Biochemist: The target is a ChaN domain-containing protein of the haem-binding uptake Tiki superfamily, from a Burkholderiaceae bacterium, and may be just one domain of it.

Target sequence: MESDYQKSALTNDAKRSLETDLIDGHCGKLPARYLEPMFRVQRLTDISMAQVMMRHSPAILFAGNGHVRNDYGVPQVLRSLEPSKKRVSVGLIEEAQRDSTAFAELAKLYDFVWITPSIDRADPCATLHFGKSESSK

Starting nanobody: EVQLVESGGGLVQTGGSLRLSCTASGSISSIIFIGWYRQVPGTQYELVAGIDIFGFIIYEDSVKGRFTISRDNAKNTLYLQMNSLKPEDTGMYYCAGRPKGDFGESWGQGTQVTVSS

Backbone model:
């Protein structure tokens, strides 16, 4: 774990993107002191999942888009730890996002994009997500 | 699959001390990050103190110097020693952590801490 953490260090741009996404994922209200621990948890989560995939290759991972990005997700970890192995990342982008001005930038984060119907989600800002989402109840 | 059970809450006067315990059903040393969270009714959960798999510790600013988090891997137990308690520390305290190979967090049921003036 510790060696893999060092070997899979993010670029400055990827680090900035992850930090921004962590802040946005907490409704812009994430206290600054929590950013580093949550950044570490995100990286450790992706590393632990990459390690499972390496032990069980060939493998398919189903995970949220924030974990399968090429810049800071599980694919970035796999690229750092097993650069000679092939990997493919597919982003699931909802129909409503396809028409946004940000679509082209979002699509660049994956090798392929699959357009899906838009679905309703529990509002993550209704509770802090320290477990499974409970806001739909 | 990891189950977390808290204990040690109660009623205490200002300036008093309590020690919270959180026992894990599996190996606590395989949890990427485990910590104590508290909730004031009607508000969001607040991280009070946490420790990651490498032993890095974080404290919420208002508890630094008064609270101490520790982990006993042999007993699969996380502790929170709470000293110099204040009425503002009143709340439901939860133990929560993310096991390796999981994207979700496991949460305990909580233990009530009430600090009277």

Numbering is sequential along each chain, with no antibody scheme. Where is the site?

Structural biologist: It is mostly helical. The nanobody's CDR1 meets target V41, L44 and T45, CDR2 lies around target P37 and R40, and CDR3 reaches target S48, M49 and H67. All structures and binding effects here are computed, and only experiments could confirm them. Each candidate is built from and compared with the template, the best design so far.

Biochemist: The first candidate has F to M at position 33, I to L at 53, Y to F at 59 and K to Y at 100. What happens?

Structural biologist: Computed binding goes down sharply. In the template, binder F33 rests on target V41, I53 on target L44 and K100 on target M1 and S48, while Y59 grazes target R33. The candidate cannot be placed reliably, and no single edit can be blamed.

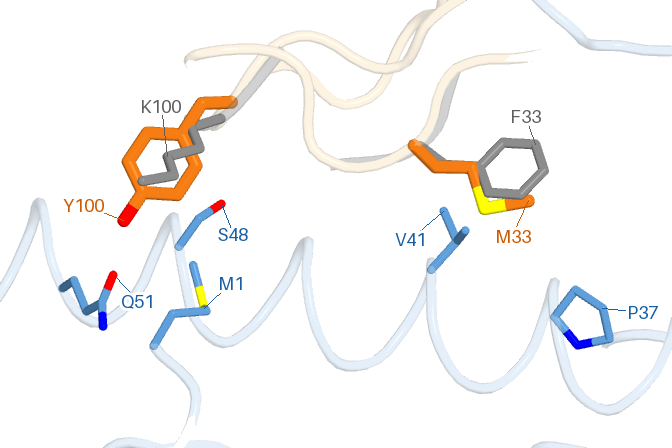
K to Y at position 100 and F to M at 33 near target M1, V41 and S48, with old side chains gray, new ones orange and target residues blue. Throughout, dashed lines are the polar contacts of just the one model drawn; the discussion ignores those that don't recur across predictions.

Biochemist: What about F to V at position 56, Y to F at 59, A to V at 96 and D to Q at 102?

Structural biologist: The modelled interaction gets much weaker. Binder F56 lies against target R40, while the other three have little or no contact. Valine may be too short to cover the arginine, but the new contacts are uncertain and the edits are not separated.

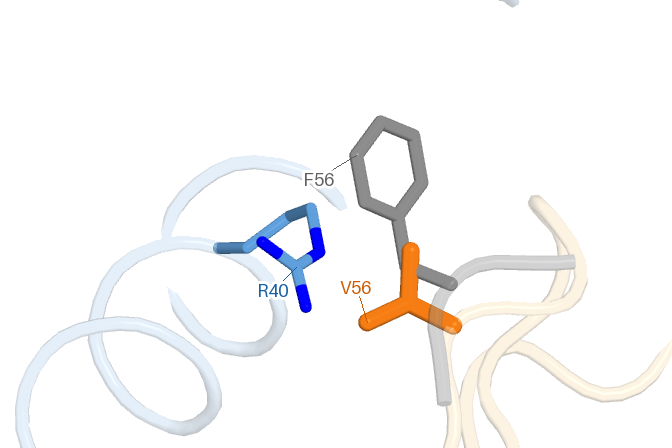
F to V at position 56, beside target R40.

Biochemist: And E to I at position 105 alone?

Structural biologist: Computed binding goes down. Binder E105 has no consistent partner on the target, and the candidate's placement is uncertain, so the contacts don't explain this loss.

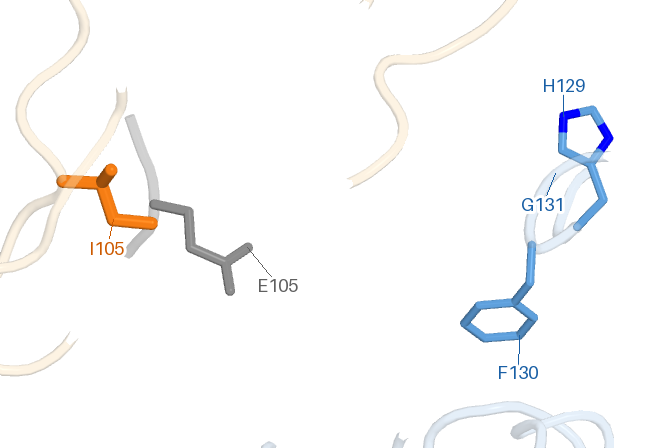
E to I at position 105, with target H129, F130 and G131.

Biochemist: What does D to W at position 52 do?

Structural biologist: Computed binding is about unchanged, and the template stays. Binder D52 forms a salt bridge with target R40. With tryptophan, the nanobody sits differently, and W52 leans on target T45 and hydrogen-bonds to it. That arrangement may compensate for the lost charge pair.

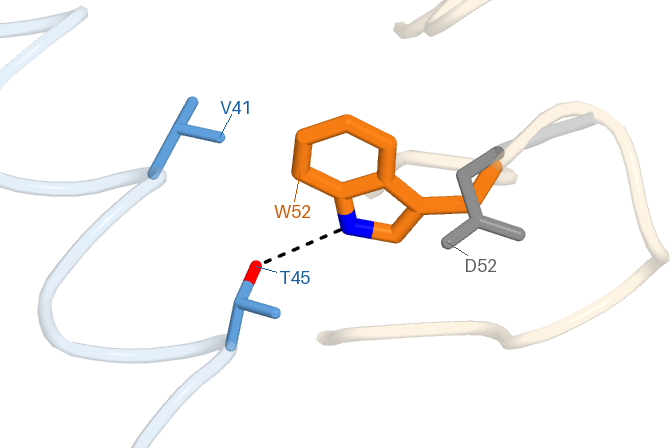
D to W at position 52, with target V41 and T45.

Biochemist: Next is D to G at position 52, F to M at 54, R to K at 98 and F to I at 103.

Structural biologist: The modelled interaction gets far weaker, with no dependable placement. The edits remove the acid paired with target R40 and alter binder R98, which hydrogen-bonds to target T45. They also remove two rings: F54 against target E2, Y5, R40 and L44, and F103 against the patch around target M49. Any of these could matter.

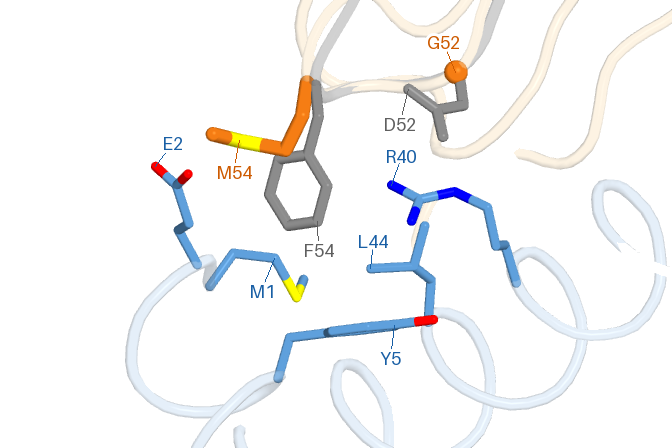
F to M at position 54 and D to G at 52, with target E2, Y5, R40 and L44.

Biochemist: How about I to D at position 32, I to F at 53, R to Q at 98 and F to M at 103?

Structural biologist: Computed binding drops steeply. Binder I32 and I53 both touch target L44 in the template, and R98 and F103 both meet target T45. Burying aspartate beside hydrophobic side chains could be costly, though the new geometry is unresolved and the other edits may contribute.

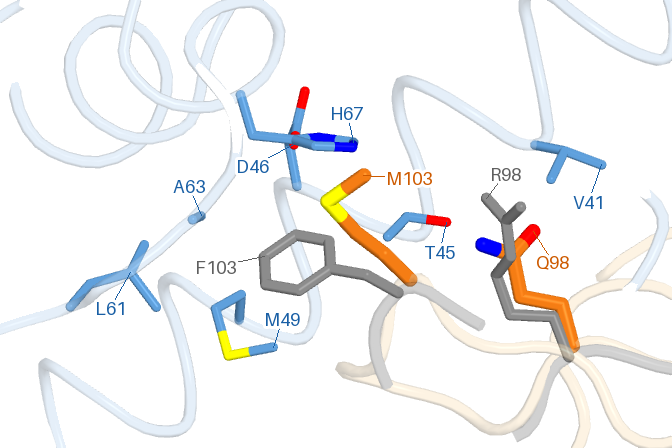
F to M at position 103 and R to Q at 98, with target T45, M49, L61 and H67.

Biochemist: And I to M at position 32, F to L at 54, R to Y at 98 and E to Q at 105?

Structural biologist: Computed binding goes up, and all four edits enter the template. The nanobody shifts. Its M32 keeps target L44 and T45 but leaves V41, which binder Y98 now covers, giving up arginine's hydrogen bond to target T45. Binder L54 trades target R40 for M1, and Q105 just brushes target G131.

Elsewhere, binder Y45 gains target G131 and K132, and binder D52 gains target L44, while contacts with target Y34 and L61 and a hydrogen bond to target S48 are lost. Better hydrophobic fit may outweigh those losses, but the credit belongs to the set.

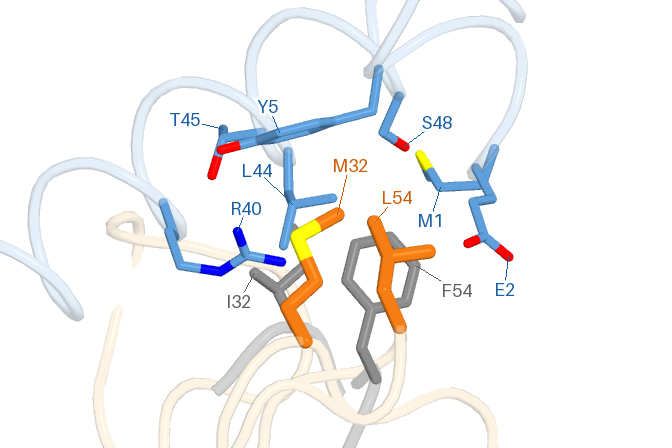
F to L at position 54 and I to M at 32, with target M1, Y5, L44 and T45.

Biochemist: What follows from Y to F at position 98?

Structural biologist: A much weaker modelled interaction, with no clear placement. Binder Y98 sits against target V41, which phenylalanine could in principle do too. The hydroxyl seems to matter, but the contacts don't show why.

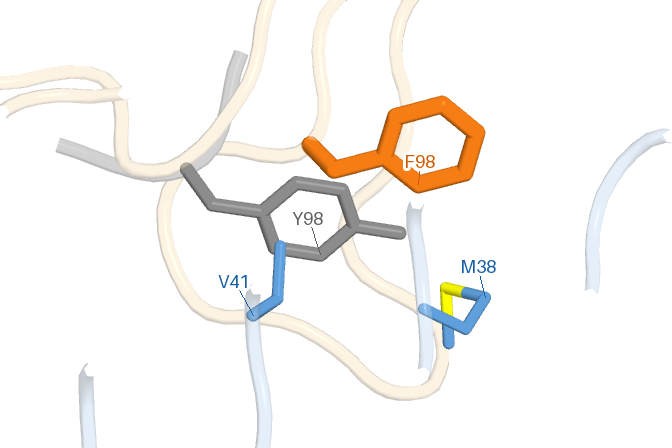
Y to F at position 98, with target M38 and V41.

Biochemist: Take L to I at position 54, F to S at 56, Y to S at 98 and D to N at 102.

Structural biologist: Computed binding falls a long way. In the template, binder L54 meets the target's N-terminus and L44, F56 covers target E36 and R40, Y98 covers target V41, and D102 hydrogen-bonds to target T45 and H67. The serines probably sacrifice packing surface, though no reliable structure confirms that.

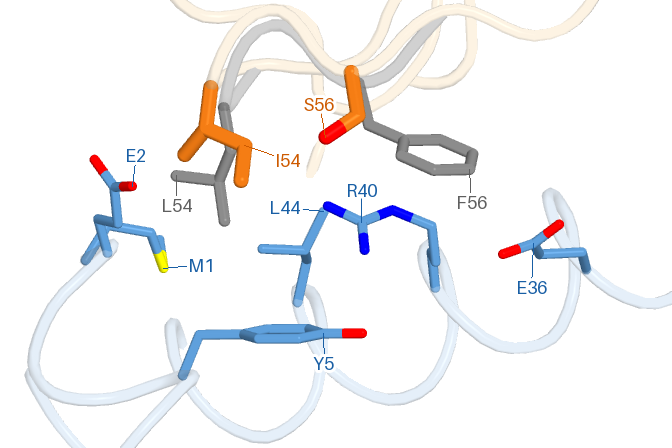
L to I at position 54 and F to S at 56, with target Y5, E36, R40 and L44.

Biochemist: What about F to Y at position 33, L to Y at 54, F to Y at 56 and Y to F at 98?

Structural biologist: The modelled interaction weakens greatly, and the new contacts are uncertain. Hydroxyls arrive where the template nestles against target P37, V41, L44 and R40, and may be hard to bury. However, the edit at binder position 98 is damaging alone, so the tyrosines cannot be judged.

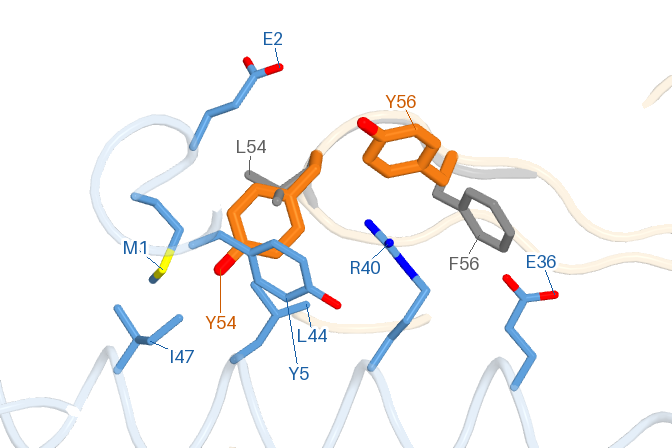
L to Y at position 54 and F to Y at 56, with target Y5, E36, R40 and L44.

Biochemist: And D to F at position 52, I to V at 58, G to L at 101 and F to V at 103?

Structural biologist: Computed binding goes down heavily. The edits remove the salt bridge to target R40, shrink the side chains on target P37 and M49, and add bulk where glycine skims target V41 and T45. Without a trustworthy placement, each remains a possible cause.

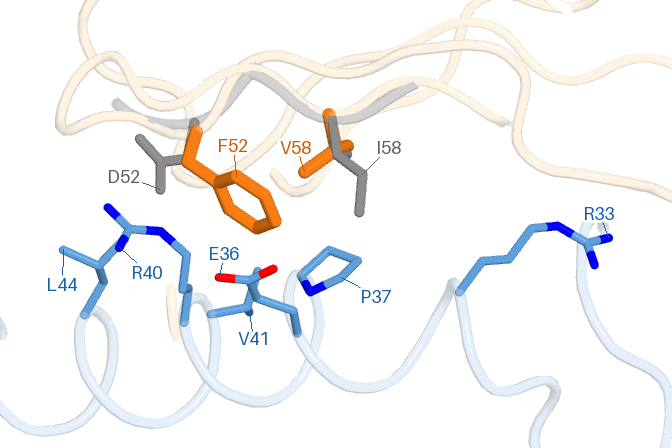
D to F at position 52 and I to V at 58, with target P37, R40 and L44.

Biochemist: How does F to K at position 56 fare?

Structural biologist: The modelled interaction gets far weaker. Binder F56 spans target E36 and R40. Lysine might pair with the glutamate, but no settled arrangement emerges. Plausibly the flat ring is missed, or the arginine repels the new charge.

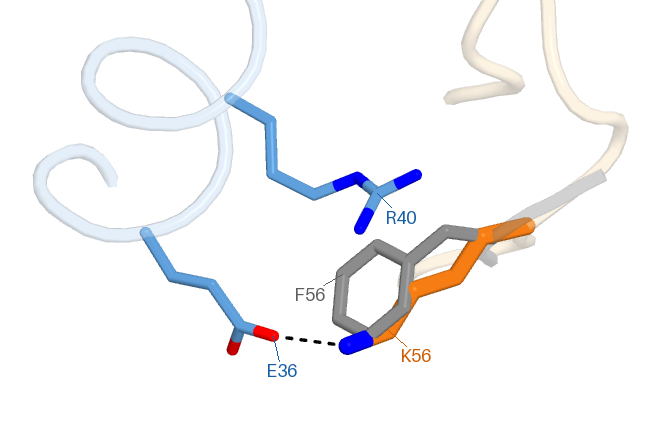
F to K at position 56, with target E36 and R40.

Biochemist: And F to P at position 33?

Structural biologist: Computed binding goes down sharply, leaving the placement unclear. Binder F33 rests on target P37 and V41. Proline removes that aromatic surface and constrains the backbone, which may distort CDR1.

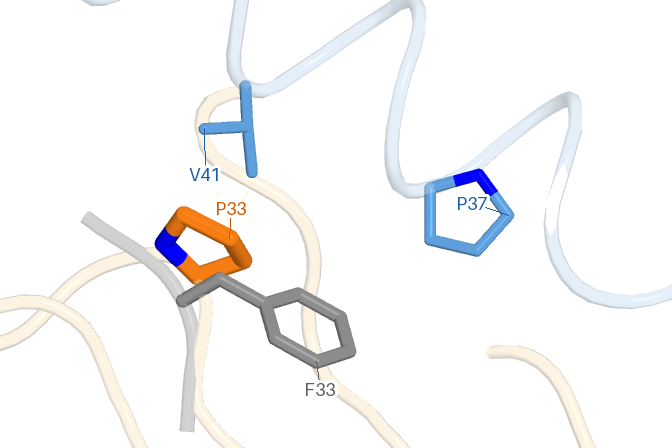
F to P at position 33, with target P37 and V41.

Biochemist: What about D to Y at position 52?

Structural biologist: The modelled interaction becomes much weaker. Binder D52 pairs with target R40 and touches L44, and tyrosine cannot keep the salt bridge. Tryptophan, on the starting template, finds another arrangement, whereas tyrosine here finds no convincing one, so the loss may go uncompensated.

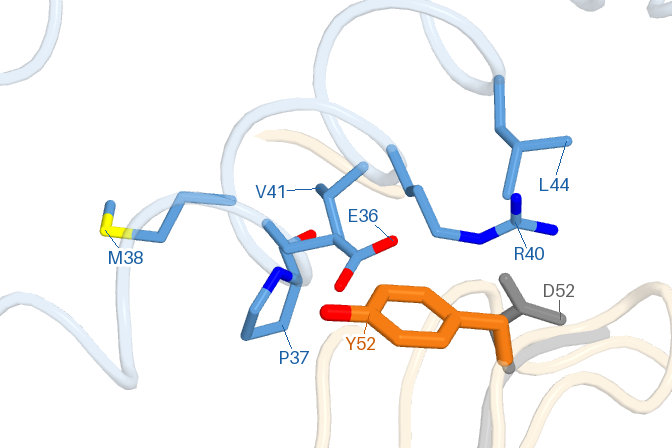
D to Y at position 52, with target R40, V41 and L44.

Biochemist: And M to L at position 32?

Structural biologist: The modelled interaction gets stronger, and L32 joins the template. It keeps target L44 and T45 and adds S48, so compact, branched leucine may fit this helix better. As the nanobody shifts, its G101 backbone regains the hydrogen bond to target S48, its F56 reaches target P37, and its Q44 meets target F130. Binder D102 loses its hydrogen bond to target H67.

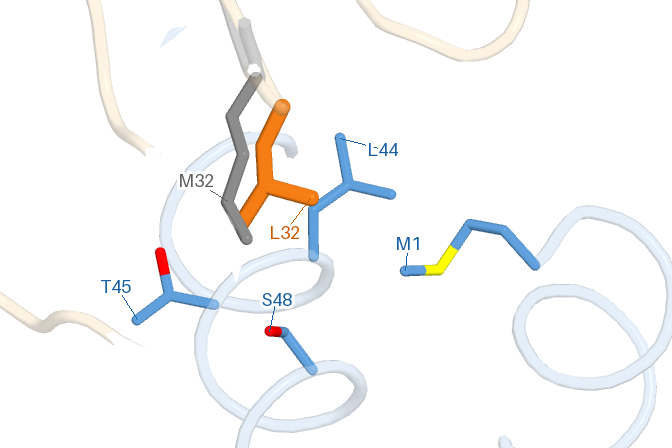
M to L at position 32, with target L44, T45 and S48.

Biochemist: What does D to Y at position 52 do on this template?

Structural biologist: Computed binding again falls steeply, with no reliable placement. Binder D52 still contacts target R40 and L44 in the template, so the lost charge pair remains a likely reason.

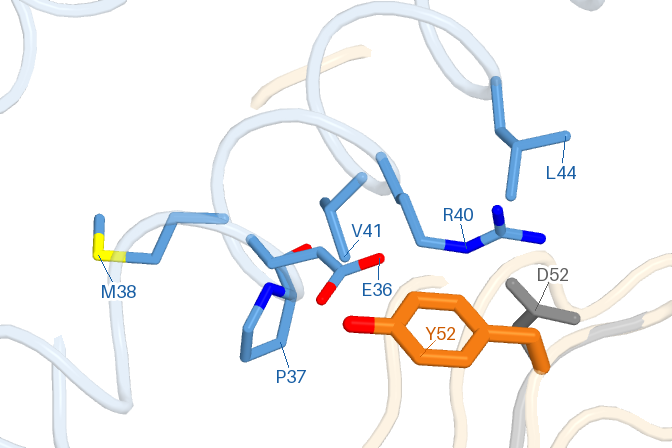
D to Y at position 52, with target P37, R40 and L44.

Biochemist: How about L to E at position 32?

Structural biologist: The modelled interaction gets much weaker. Binder L32 lies against target L44, T45 and S48, none of which offers a positive charge. Glutamate's contacts are unresolved, but stripping water from its carboxylate there is probably costly.

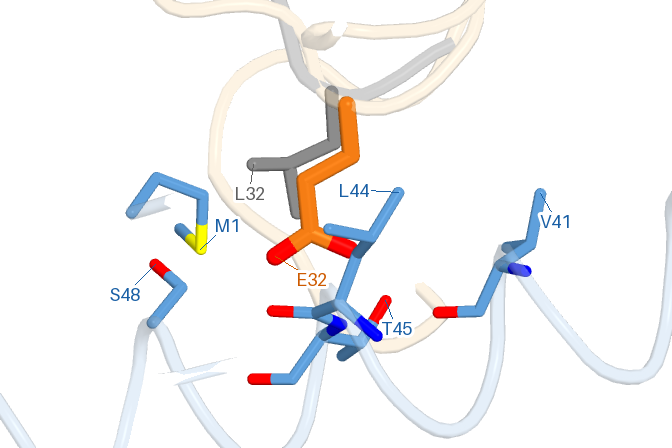
L to E at position 32, with target L44, T45 and S48.

Biochemist: And I to F at position 58?

Structural biologist: Computed binding goes up, and the edit is kept. Binder I58 touches target P37, while F58 reaches both Y34 and P37, probably because a broad aromatic face suits those rings. Binder E60 also regains its salt bridge with target R33, Y98 adds target T45, and F103 adds target V74.

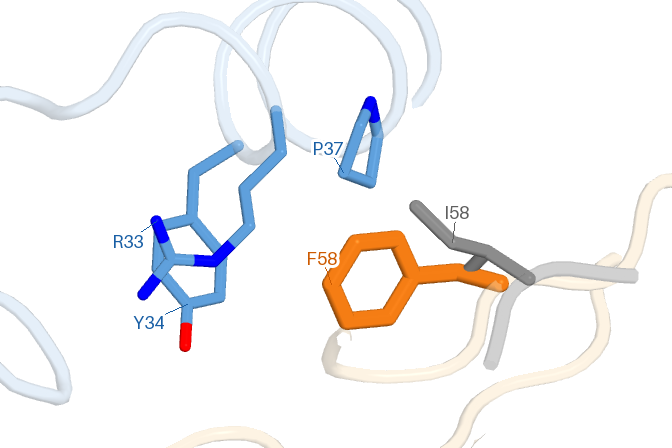
I to F at position 58, with target R33, Y34 and P37.

Biochemist: Which design comes out best overall?

Structural biologist: This one: EVQLVESGGGLVQTGGSLRLSCTASGSISSILFIGWYRQVPGTQYELVAGIDILGFIFYEDSVKGRFTISRDNAKNTLYLQMNSLKPEDTGMYYCAGYPKGDFGQSWGQGTQVTVSS

It carries I to L at position 32, F to L at 54, I to F at 58, R to Y at 98 and E to Q at 105. Its computed binding is far stronger than the starting nanobody's, and its interface is predicted with confidence.

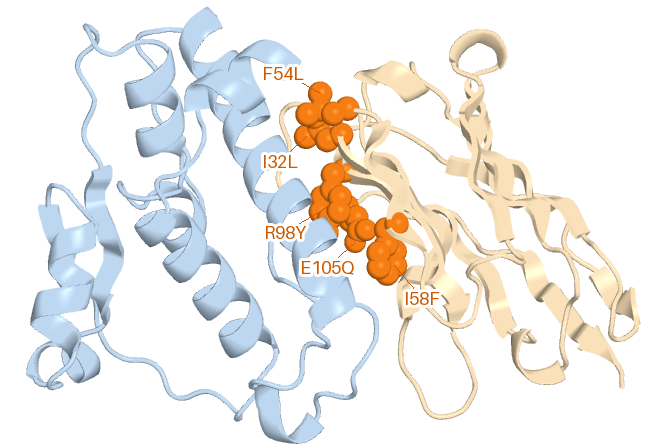
The final complex, with the target pale blue, the binder pale orange and side chains that differ from the start as orange spheres.

Biochemist: So what does this target want from a binder?

Structural biologist: The predictions favor hydrophobic cover along its helical face: aliphatic binder L32, I53 and L54 around target L44, and aromatic F33 and Y98 on target V41. They also favor rings at binder positions 56 and 58, around target P37, and at 103, by target M49 and H67, although 103 is never edited alone. Polar contacts complete the interface, with binder D52 paired to target R40, binder E60 to target R33, and the binder's G101 backbone bonded to target S48.

They disfavor glutamate at binder position 32, proline at 33, lysine at 56, isoleucine at 105 and removal of the hydroxyl at 98. At 52, aspartate is the safest predicted choice, since tyrosine is strongly disfavored and tryptophan only breaks even in a different arrangement.